Mutations in a minibinder designed against methylmalonyl-CoA epimerase

The target is methylmalonyl-CoA epimerase: MVTEGVACSIARVQARGIHHLGVAVEDLDAAVTTYERIFGARLEHRETVPDQGVEAASLKVGEGRVELLASLGEETPVGKFLNKRGPGMHHVAYEVADVRAAIDELAEQGVELVDEEPRQGLFGLEVAFLHPDAVDGVLSELVRHA

The starting binder has 83 residues: MKKKPPPGSPFALLIRRLYKISQELYAKLMKANYPNYLAKKALEADPGNEGLKKVYEETRAKNKAAIKVYDKHNEYLEWVEKQ

In silico complex, binder last:
């Protein structure tokens, strides 16, 4: 009887995969050009979102995505990140079938959440962030195409 | 993993109310931020333009006021959460 295998295969939240890597950058146009040149990335969407203080670009890179984030000011969340840490990796997003269900499951397990309810994210995504302490200091995001 | 206060308790209702206020103040901050960002970019493209400088200074003052209100509220909320 192999009961250890069954226990190891049961996940509390089943991600379908990594949806995108979020990267904070100083200059969005330059960063898009860099990814296109170096990795053959394809720009899918670009959006200025004043109510979130960000300008963003979604780039397809092979089977994956990179979401580039530039700030609309020093006092915006991305602006503060850039001021404190400089450009670099900002967050990892995981695609799930149902963001509300994932939030409820994680909350029941005592996992610390930033968003206790789904909210509108960039590019038509429905999202919820986990607190970085829940994932070893990595800001993690649950997403679903809305 | 801190235990949340009982749902519906006076403390839990206070925390929920303070978070709603924080969300409203954040929205106001973002509404003040974008005009200041645009004014800054316009002035950078035409630095000698006194009209653009005036717009930048006006939007900057509103942005700084919104920042101050938001920061003060969140400082209070953080303090309340530690009680």
């Amino acid at each position: 009887m192999v009961t250890e295998g069954v226990a190891c295969s049961i996940a509390r939240v089943q991600a379908r995969g990594i949806h995108h890597l979020g990267v904070a950058v100083e200059d969005l146009d330059a960063a898009v050009t860099t990814y296109e040149r170096i990795f053959g990335a394809r720009l899918e969407h670009r959006e200025t979102v004043p109510d979130q203080g960000v300008e963003a670009a979604s780039l397809k890179v092979g089977e994956g995505r990179v979401e580039l984030l530039a700030s609309l000011g020093e006092e915006t969340p991305v602006g503060k990140f850039l001021n404190k840490r400089g450009p670099g990796m900002h967050h990892v997003a995981y695609e799930v079938a149902d963001v509300r269900a994932a939030i409820d499951e994680l909350a029941e397990q005592g996992v610390e959440l930033v968003d206790e309810e789904p909210r509108q994210g960039l590019f038509g995504l429905e999202v919820a962030f986990l607190h970085p302490d829940a994932v070893d200091g990595v800001l993690s995001e649950l997403v679903r195409h809305a | 993993m801190k235990k949340k206060p009982p749902p519906g308790s006076p403390f839990a209702l206070l925390i929920r109310r303070l978070y709603k206020i924080s969300q409203e103040l954040y929205a106001k901050l973002m509404k003040a931020n974008y005009p200041n960002y645009l004014a800054k970019k316009a002035l950078e493209a035409d630095p000698g333009n006194e009209g653009l400088k005036k717009v930048y200074e006006e939007t900057r003052a509103k942005n700084k006021a919104a920042i101050k209100v938001y920061d003060k509220h969140n400082e209070y909320l953080e303090w309340v959460e530690k009680q």

All structures and effects here are computed rather than measured, each effect coming from a comparison of predicted interfaces.

What M1W/Y37D does, in the prediction, is reduce binding severely. In the starting binder, Tyr37 on the first helix rests against target Leu72, while Met1, in a loop, only grazes target Gly110. The double mutant cannot be placed reliably on the target. Putting a small charged group in place of a ring beside a leucine seems the likelier cause, although this design does not separate the two mutations. The starting binder remains the current lead.

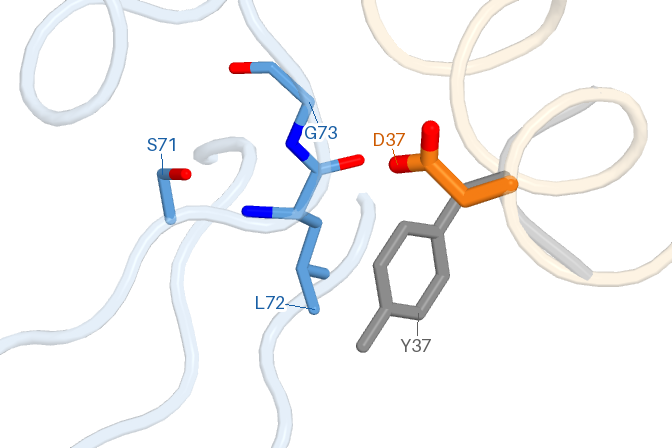
Y37D, laid onto the earlier pose, with the old side chain in gray, the new one in orange and target Ser71, Leu72 and Gly73 in blue. Dashes in these pictures mark polar contacts in a single prediction; the text counts only contacts that most of the models share.

In the computational comparison, M30H is predicted to weaken binding greatly. Binder Met30, on the first helix, lies against target Asp51 and Thr76, and with histidine there no dependable binding arrangement emerges. A flexible, nonpolar chain presumably fits this spot in a way that a rigid, polar ring cannot. Methionine stays.

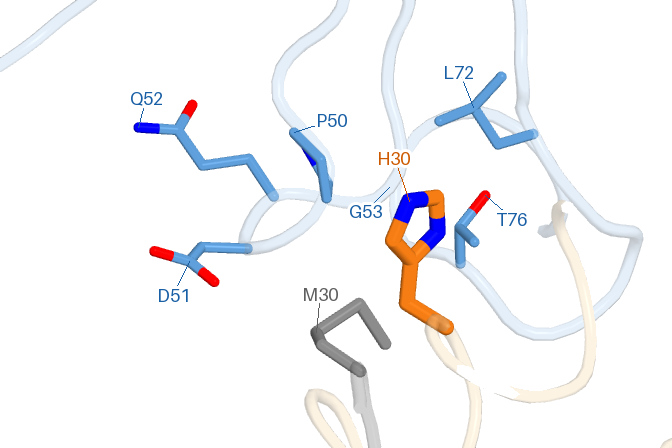
M30H among target residues including Asp51, Gln52 and Thr76.

Y26F is evaluated for its effect on binding, and the prediction is favorable. Binder residue 26, also on the first helix, sits against target Pro77 both before and after the mutation. Aromatic rings pair well with proline, and phenylalanine keeps the ring while shedding the hydroxyl. The unchanged contact does not explain the gain, though the hydroxyl may be costly to bury. This design becomes the current lead.

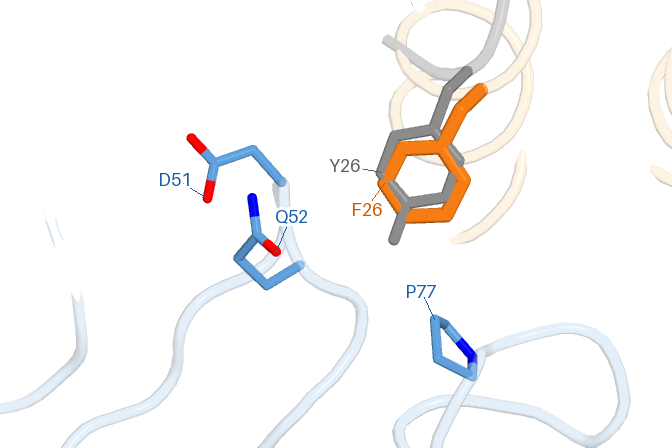
Y26F beside target Asp51, Gln52 and Pro77.

The Y34Q mutant is classed, by prediction, as strongly affinity-reducing. Binder Tyr34 reaches from the first helix across target Thr48, Pro50 and Leu72, whereas the glutamine variant has no trustworthy placement. Glutamine can form hydrogen bonds, but it lacks the broad aromatic face that this largely nonpolar patch appears to need. Tyrosine is retained.

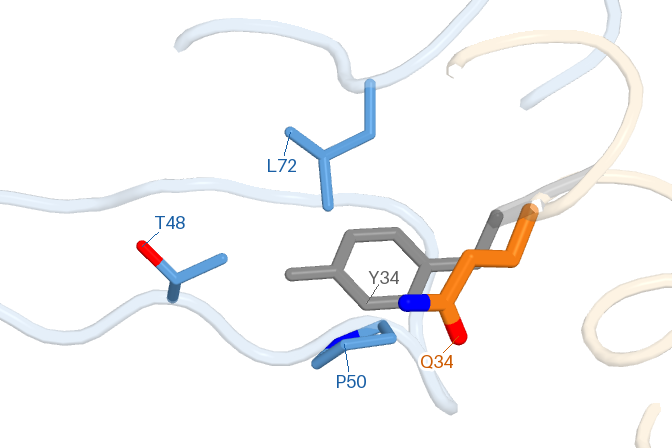
Y34Q with target Thr48, Pro50 and Leu72.

Swapping in F26S is expected to leave a much weaker binder. Serine makes no lasting contact with the target, so the ring's contact with target Pro77 is lost. Binder Met30 now touches that proline, evidently without making up the difference. Taken with Y26F, this suggests that position 26 needs nonpolar bulk and has no use for a hydroxyl. Phenylalanine stays.

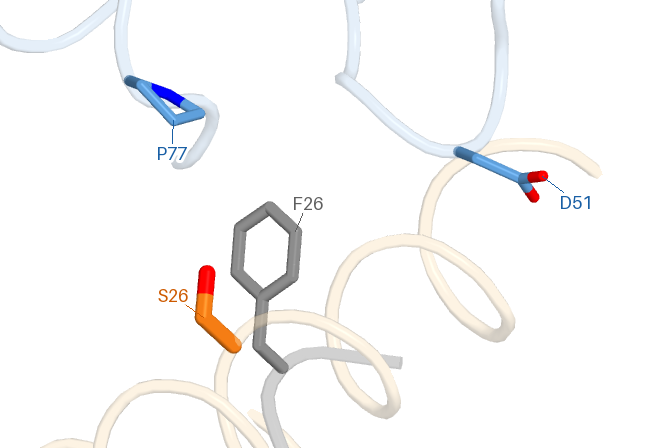
F26S near target Asp51 and Pro77.

With D71Q, the modelled interaction is undermined. Binder Asp71, on the second helix, forms a salt bridge with target Lys80 while lying close to the like charge of target Glu75. Glutamine removes both the attraction and the repulsion and holds no stable contact of its own. The bridge is apparently worth more than the repulsion costs, and the current lead keeps aspartate.

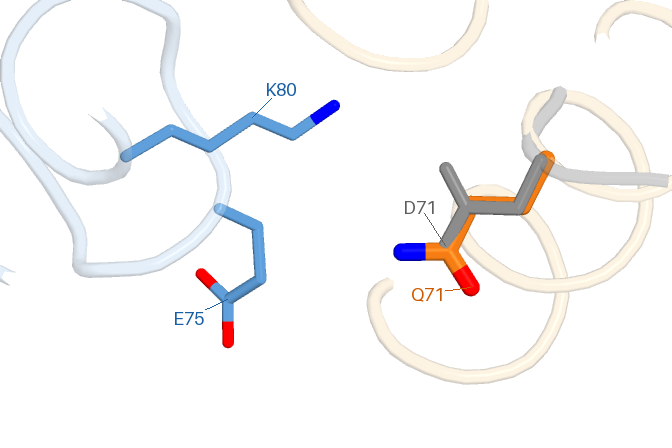
D71Q with target Glu75 and Lys80.

What F26E/M30N/I67N does is cut predicted binding sharply. Binder Phe26 normally meets target Pro77, binder Met30 meets target Asp51 and Thr76, and Ile67 on the binder's second helix leans on target Glu75. With all three made polar or charged, no convincing complex forms. The loss agrees with the earlier polar replacements at positions 26 and 30, but it cannot be assigned to any one mutation. None is kept.

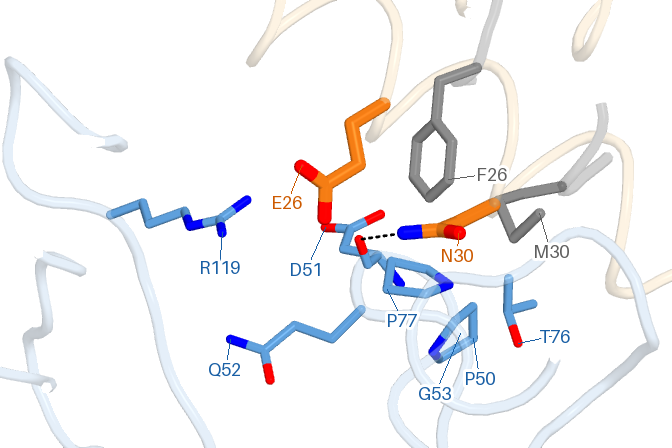
M30N and F26E among target residues including Asp51, Thr76 and Pro77.

In the calculations, K4R/Y34S/Y37I is predicted to weaken binding drastically. Lys4, in the binder's opening loop, has no persistent partner, but binder Tyr34 and Tyr37 both press on target Leu72. The variant has no well-defined position on the target. Removing both rings from around that leucine is a plausible reason, though the individual effects are unresolved. The current lead is unchanged.

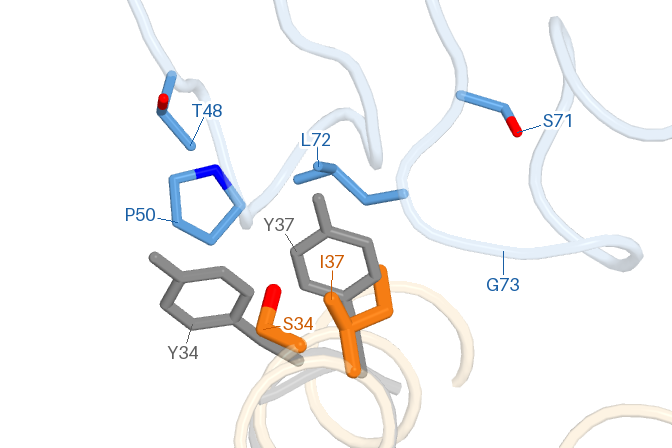
Y34S and Y37I, laid onto the earlier pose, near target Thr48, Pro50 and Leu72.

N33M/Y34W/I67K is assessed for its effect on binding, and the computed verdict is highly unfavorable. Asn33, on the binder's first helix, hydrogen-bonds to the backbone of target Leu72, a role for which methionine is poorly equipped. Tryptophan may be too large for the site of binder Tyr34, and lysine replaces the isoleucine that touches target Glu75. The variant's placement is too uncertain to distinguish these possibilities, and it is set aside.

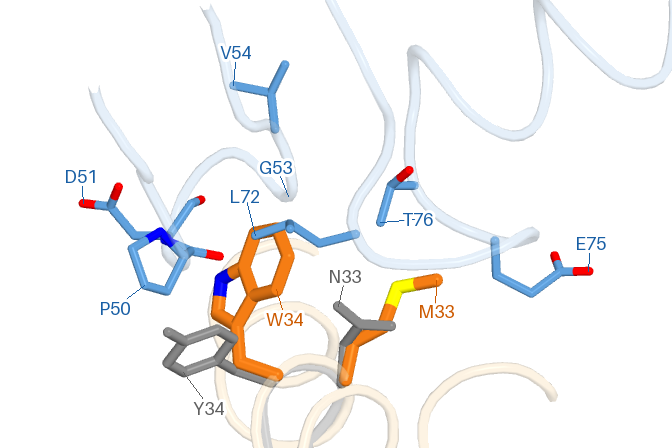
Y34W and N33M, laid onto the earlier pose, near target Pro50, Leu72 and Thr76.

The D71P mutant falls in the predicted affinity-reducing class. As with glutamine, the salt bridge to target Lys80 disappears and the new residue finds no steady partner. Proline may also distort the second helix. The binder shifts on the target, and its Tyr19 gains a hydrogen bond to target Asp115 and contact with target Glu116, but these do not offset the loss. Aspartate again stays.

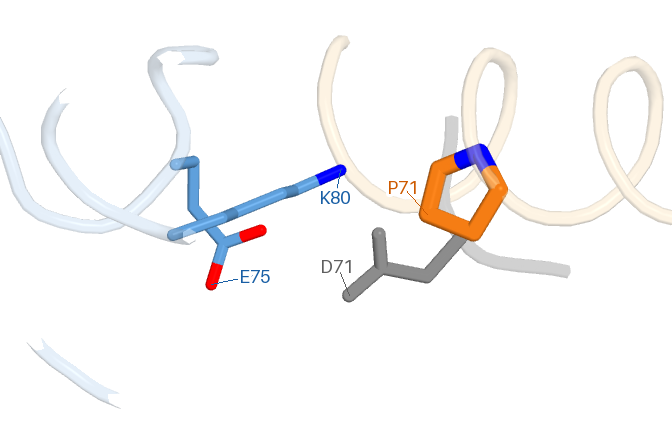
D71P with target Glu75 and Lys80.

Swapping in K4F/E81R is expected to give a stronger binder. Neither original residue has a consistent contact with the target. In the binder's opening loop, Phe4 now lies against target Gly110 and Glu112 and makes a backbone-to-backbone hydrogen bond with that glycine. On the second helix, binder Arg81 forms salt bridges with target Glu112 and Asp133, and both touches and hydrogen-bonds to target His131. Binder Pro7 also settles against target Ala107 and Glu108, and binder Arg16 against target Glu116. A positive charge should suit this acidic region better than glutamate, but either mutation could account for the gain. Both enter the current lead.

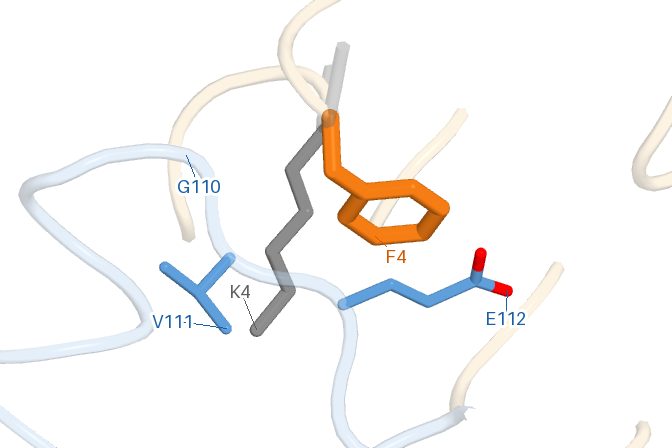
K4F, with the old binder laid onto the new pose, beside target Gly110, Val111 and Glu112.

With K3L, the predicted interaction is essentially undisturbed. Lys3, in the binder's opening loop, only brushes target Gln109 and Gly110, and leucine sits more fully against the glycine. So small a contact probably adds little, and the mutation is not carried forward.

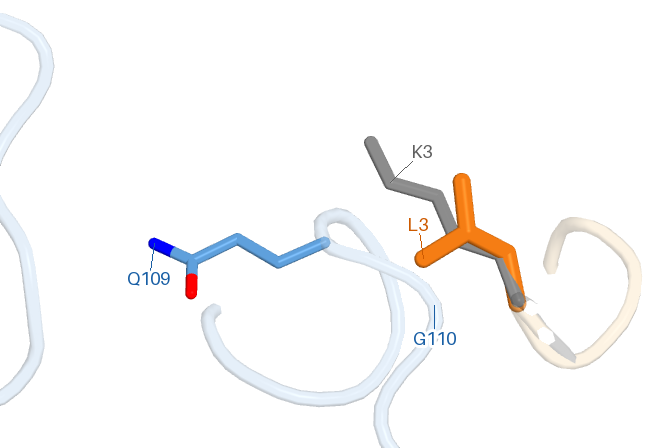
K3L beside target Gln109 and Gly110.

What Y37D does on its own is reduce predicted binding severely. Binder Asp37 still touches target Leu72, as the tyrosine does, so contact alone is evidently not enough. A carboxylate gives up favorable hydration when it lies against a leucine, and it offers much less nonpolar surface than a ring. This supports the suspicion raised by M1W/Y37D, and tyrosine is kept.

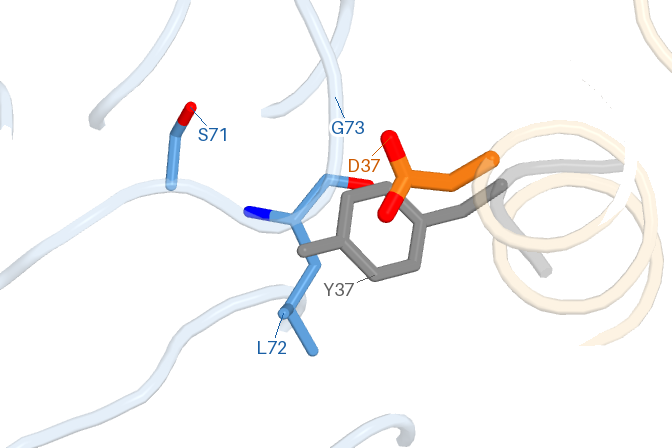
Y37D with target Ser71, Leu72 and Gly73.

In the computational comparison, Y19R is predicted to strengthen binding. Tyr19, on the binder's first helix, hydrogen-bonds to target Glu112 and rests on target Val114. Arginine keeps the valine contact, forms a salt bridge with the glutamate and adds a hydrogen bond to the backbone of target Leu113. Its long stem and charged tip seem to serve both needs of the site. Binder Phe4 loses its packing against target Gly110, and binder Gln23 its hydrogen bond to target Asp115, yet the design becomes the current lead.

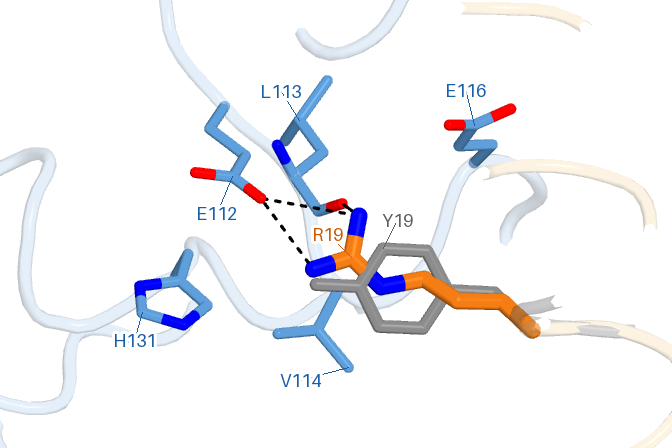
Y19R among target residues including Glu112, Leu113 and Val114.

Q23R/I67A/E78D is evaluated for its effect on binding, and the prediction is favorable. Gln23, on the binder's first helix, only skims target Val114 and Asp115, whereas arginine forms a salt bridge with target Glu116. On the binder's second helix, Ala67 preserves the contact with target Glu75, and residue 78 has no regular partner in either form. Binder Lys64 gains salt bridges with target Glu74 and Glu75, perhaps because alanine leaves it room, while binder Tyr34 loses contact with target Thr48. The added charge pairs are a reasonable explanation, although no single mutation is isolated. All three join the current lead.

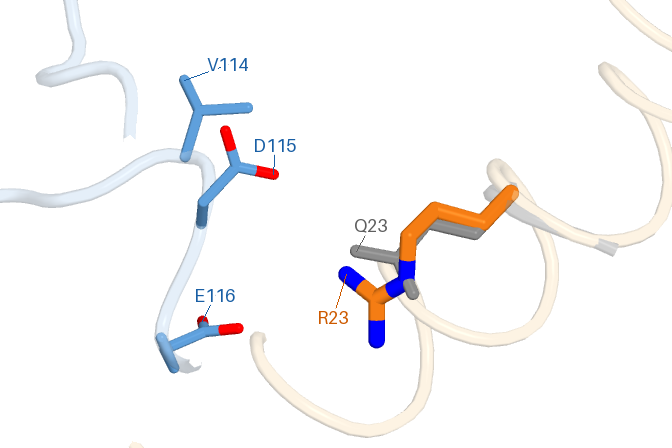
Q23R beside target Val114, Asp115 and Glu116.

The M1K/N33S/Y70E mutant is classed, by prediction, as roughly affinity-neutral. Binder Met1 and Tyr70 make only glancing contacts, with target Asp133 and Lys80 respectively. Their replacements form salt bridges, Lys1 with target Asp136 and Glu70, on the second helix, with target Lys80. Binder Asn63 also comes to touch target Glu75. However, binder Ser33 loses the asparagine's hydrogen bond to the backbone of target Leu72 and scarcely reaches that loop. The gains and the loss may cancel, or all may be small. These mutations are not adopted.

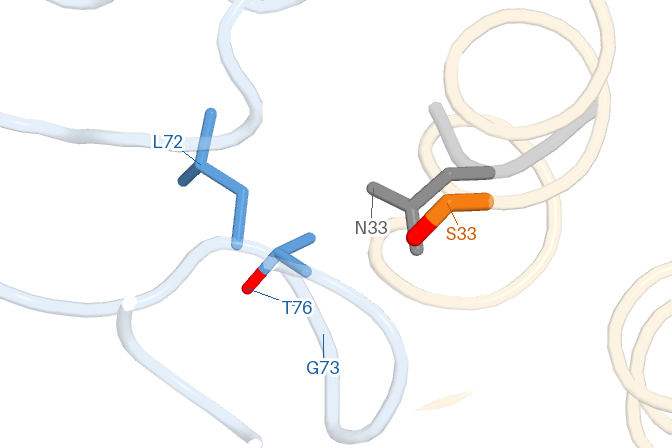
N33S near target Leu72, Gly73 and Thr76.

The best design overall carries K4F/Y19R/Q23R/Y26F/I67A/E78D/E81R. It is predicted to bind far better than the starting binder, and its interface is modelled with confidence.

Its sequence is: MKKFPPPGSPFALLIRRLRKISRELFAKLMKANYPNYLAKKALEADPGNEGLKKVYEETRAKNKAAAKVYDKHNEYLDWVRKQ

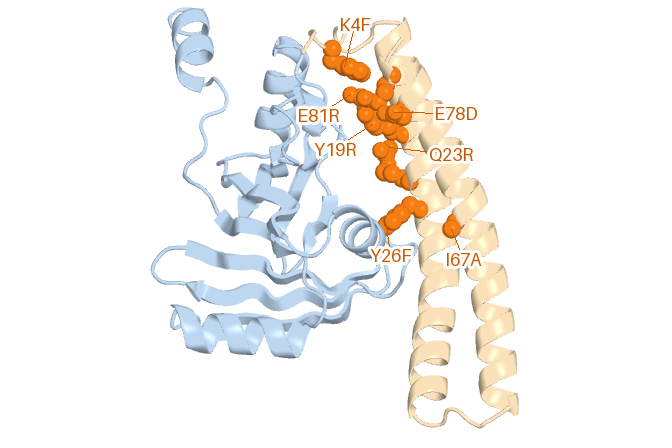
The whole final complex, with the target in pale blue, the binder in pale orange and the side chains that differ from the start as orange spheres.

The predictions favor a binder whose first helix presents large nonpolar surfaces to the target. This means phenylalanine at position 26 against target Pro77, methionine at 30 against target Asp51, Gln52 and Thr76, and tyrosines at 34 and 37 around target Leu72. Binder Asn33 adds a hydrogen bond to the target backbone there, although its separate worth is untested.

Around this core, the predictions favor complementary charge. Arginines at binder positions 16, 19, 23 and 81 face the acidic region formed by target Glu112, Glu116, Glu117 and Asp133, with binder Phe4 lying alongside. Binder Lys64 pairs with target Glu74 and Glu75, with alanine sufficient at nearby position 67, while binder position 71 does best with aspartate opposite target Lys80. The changes to avoid are removing that aspartate and, above all, placing small or polar side chains at binder positions 26, 30, 34 or 37, where a single mutation is enough to cause a large predicted loss of binding.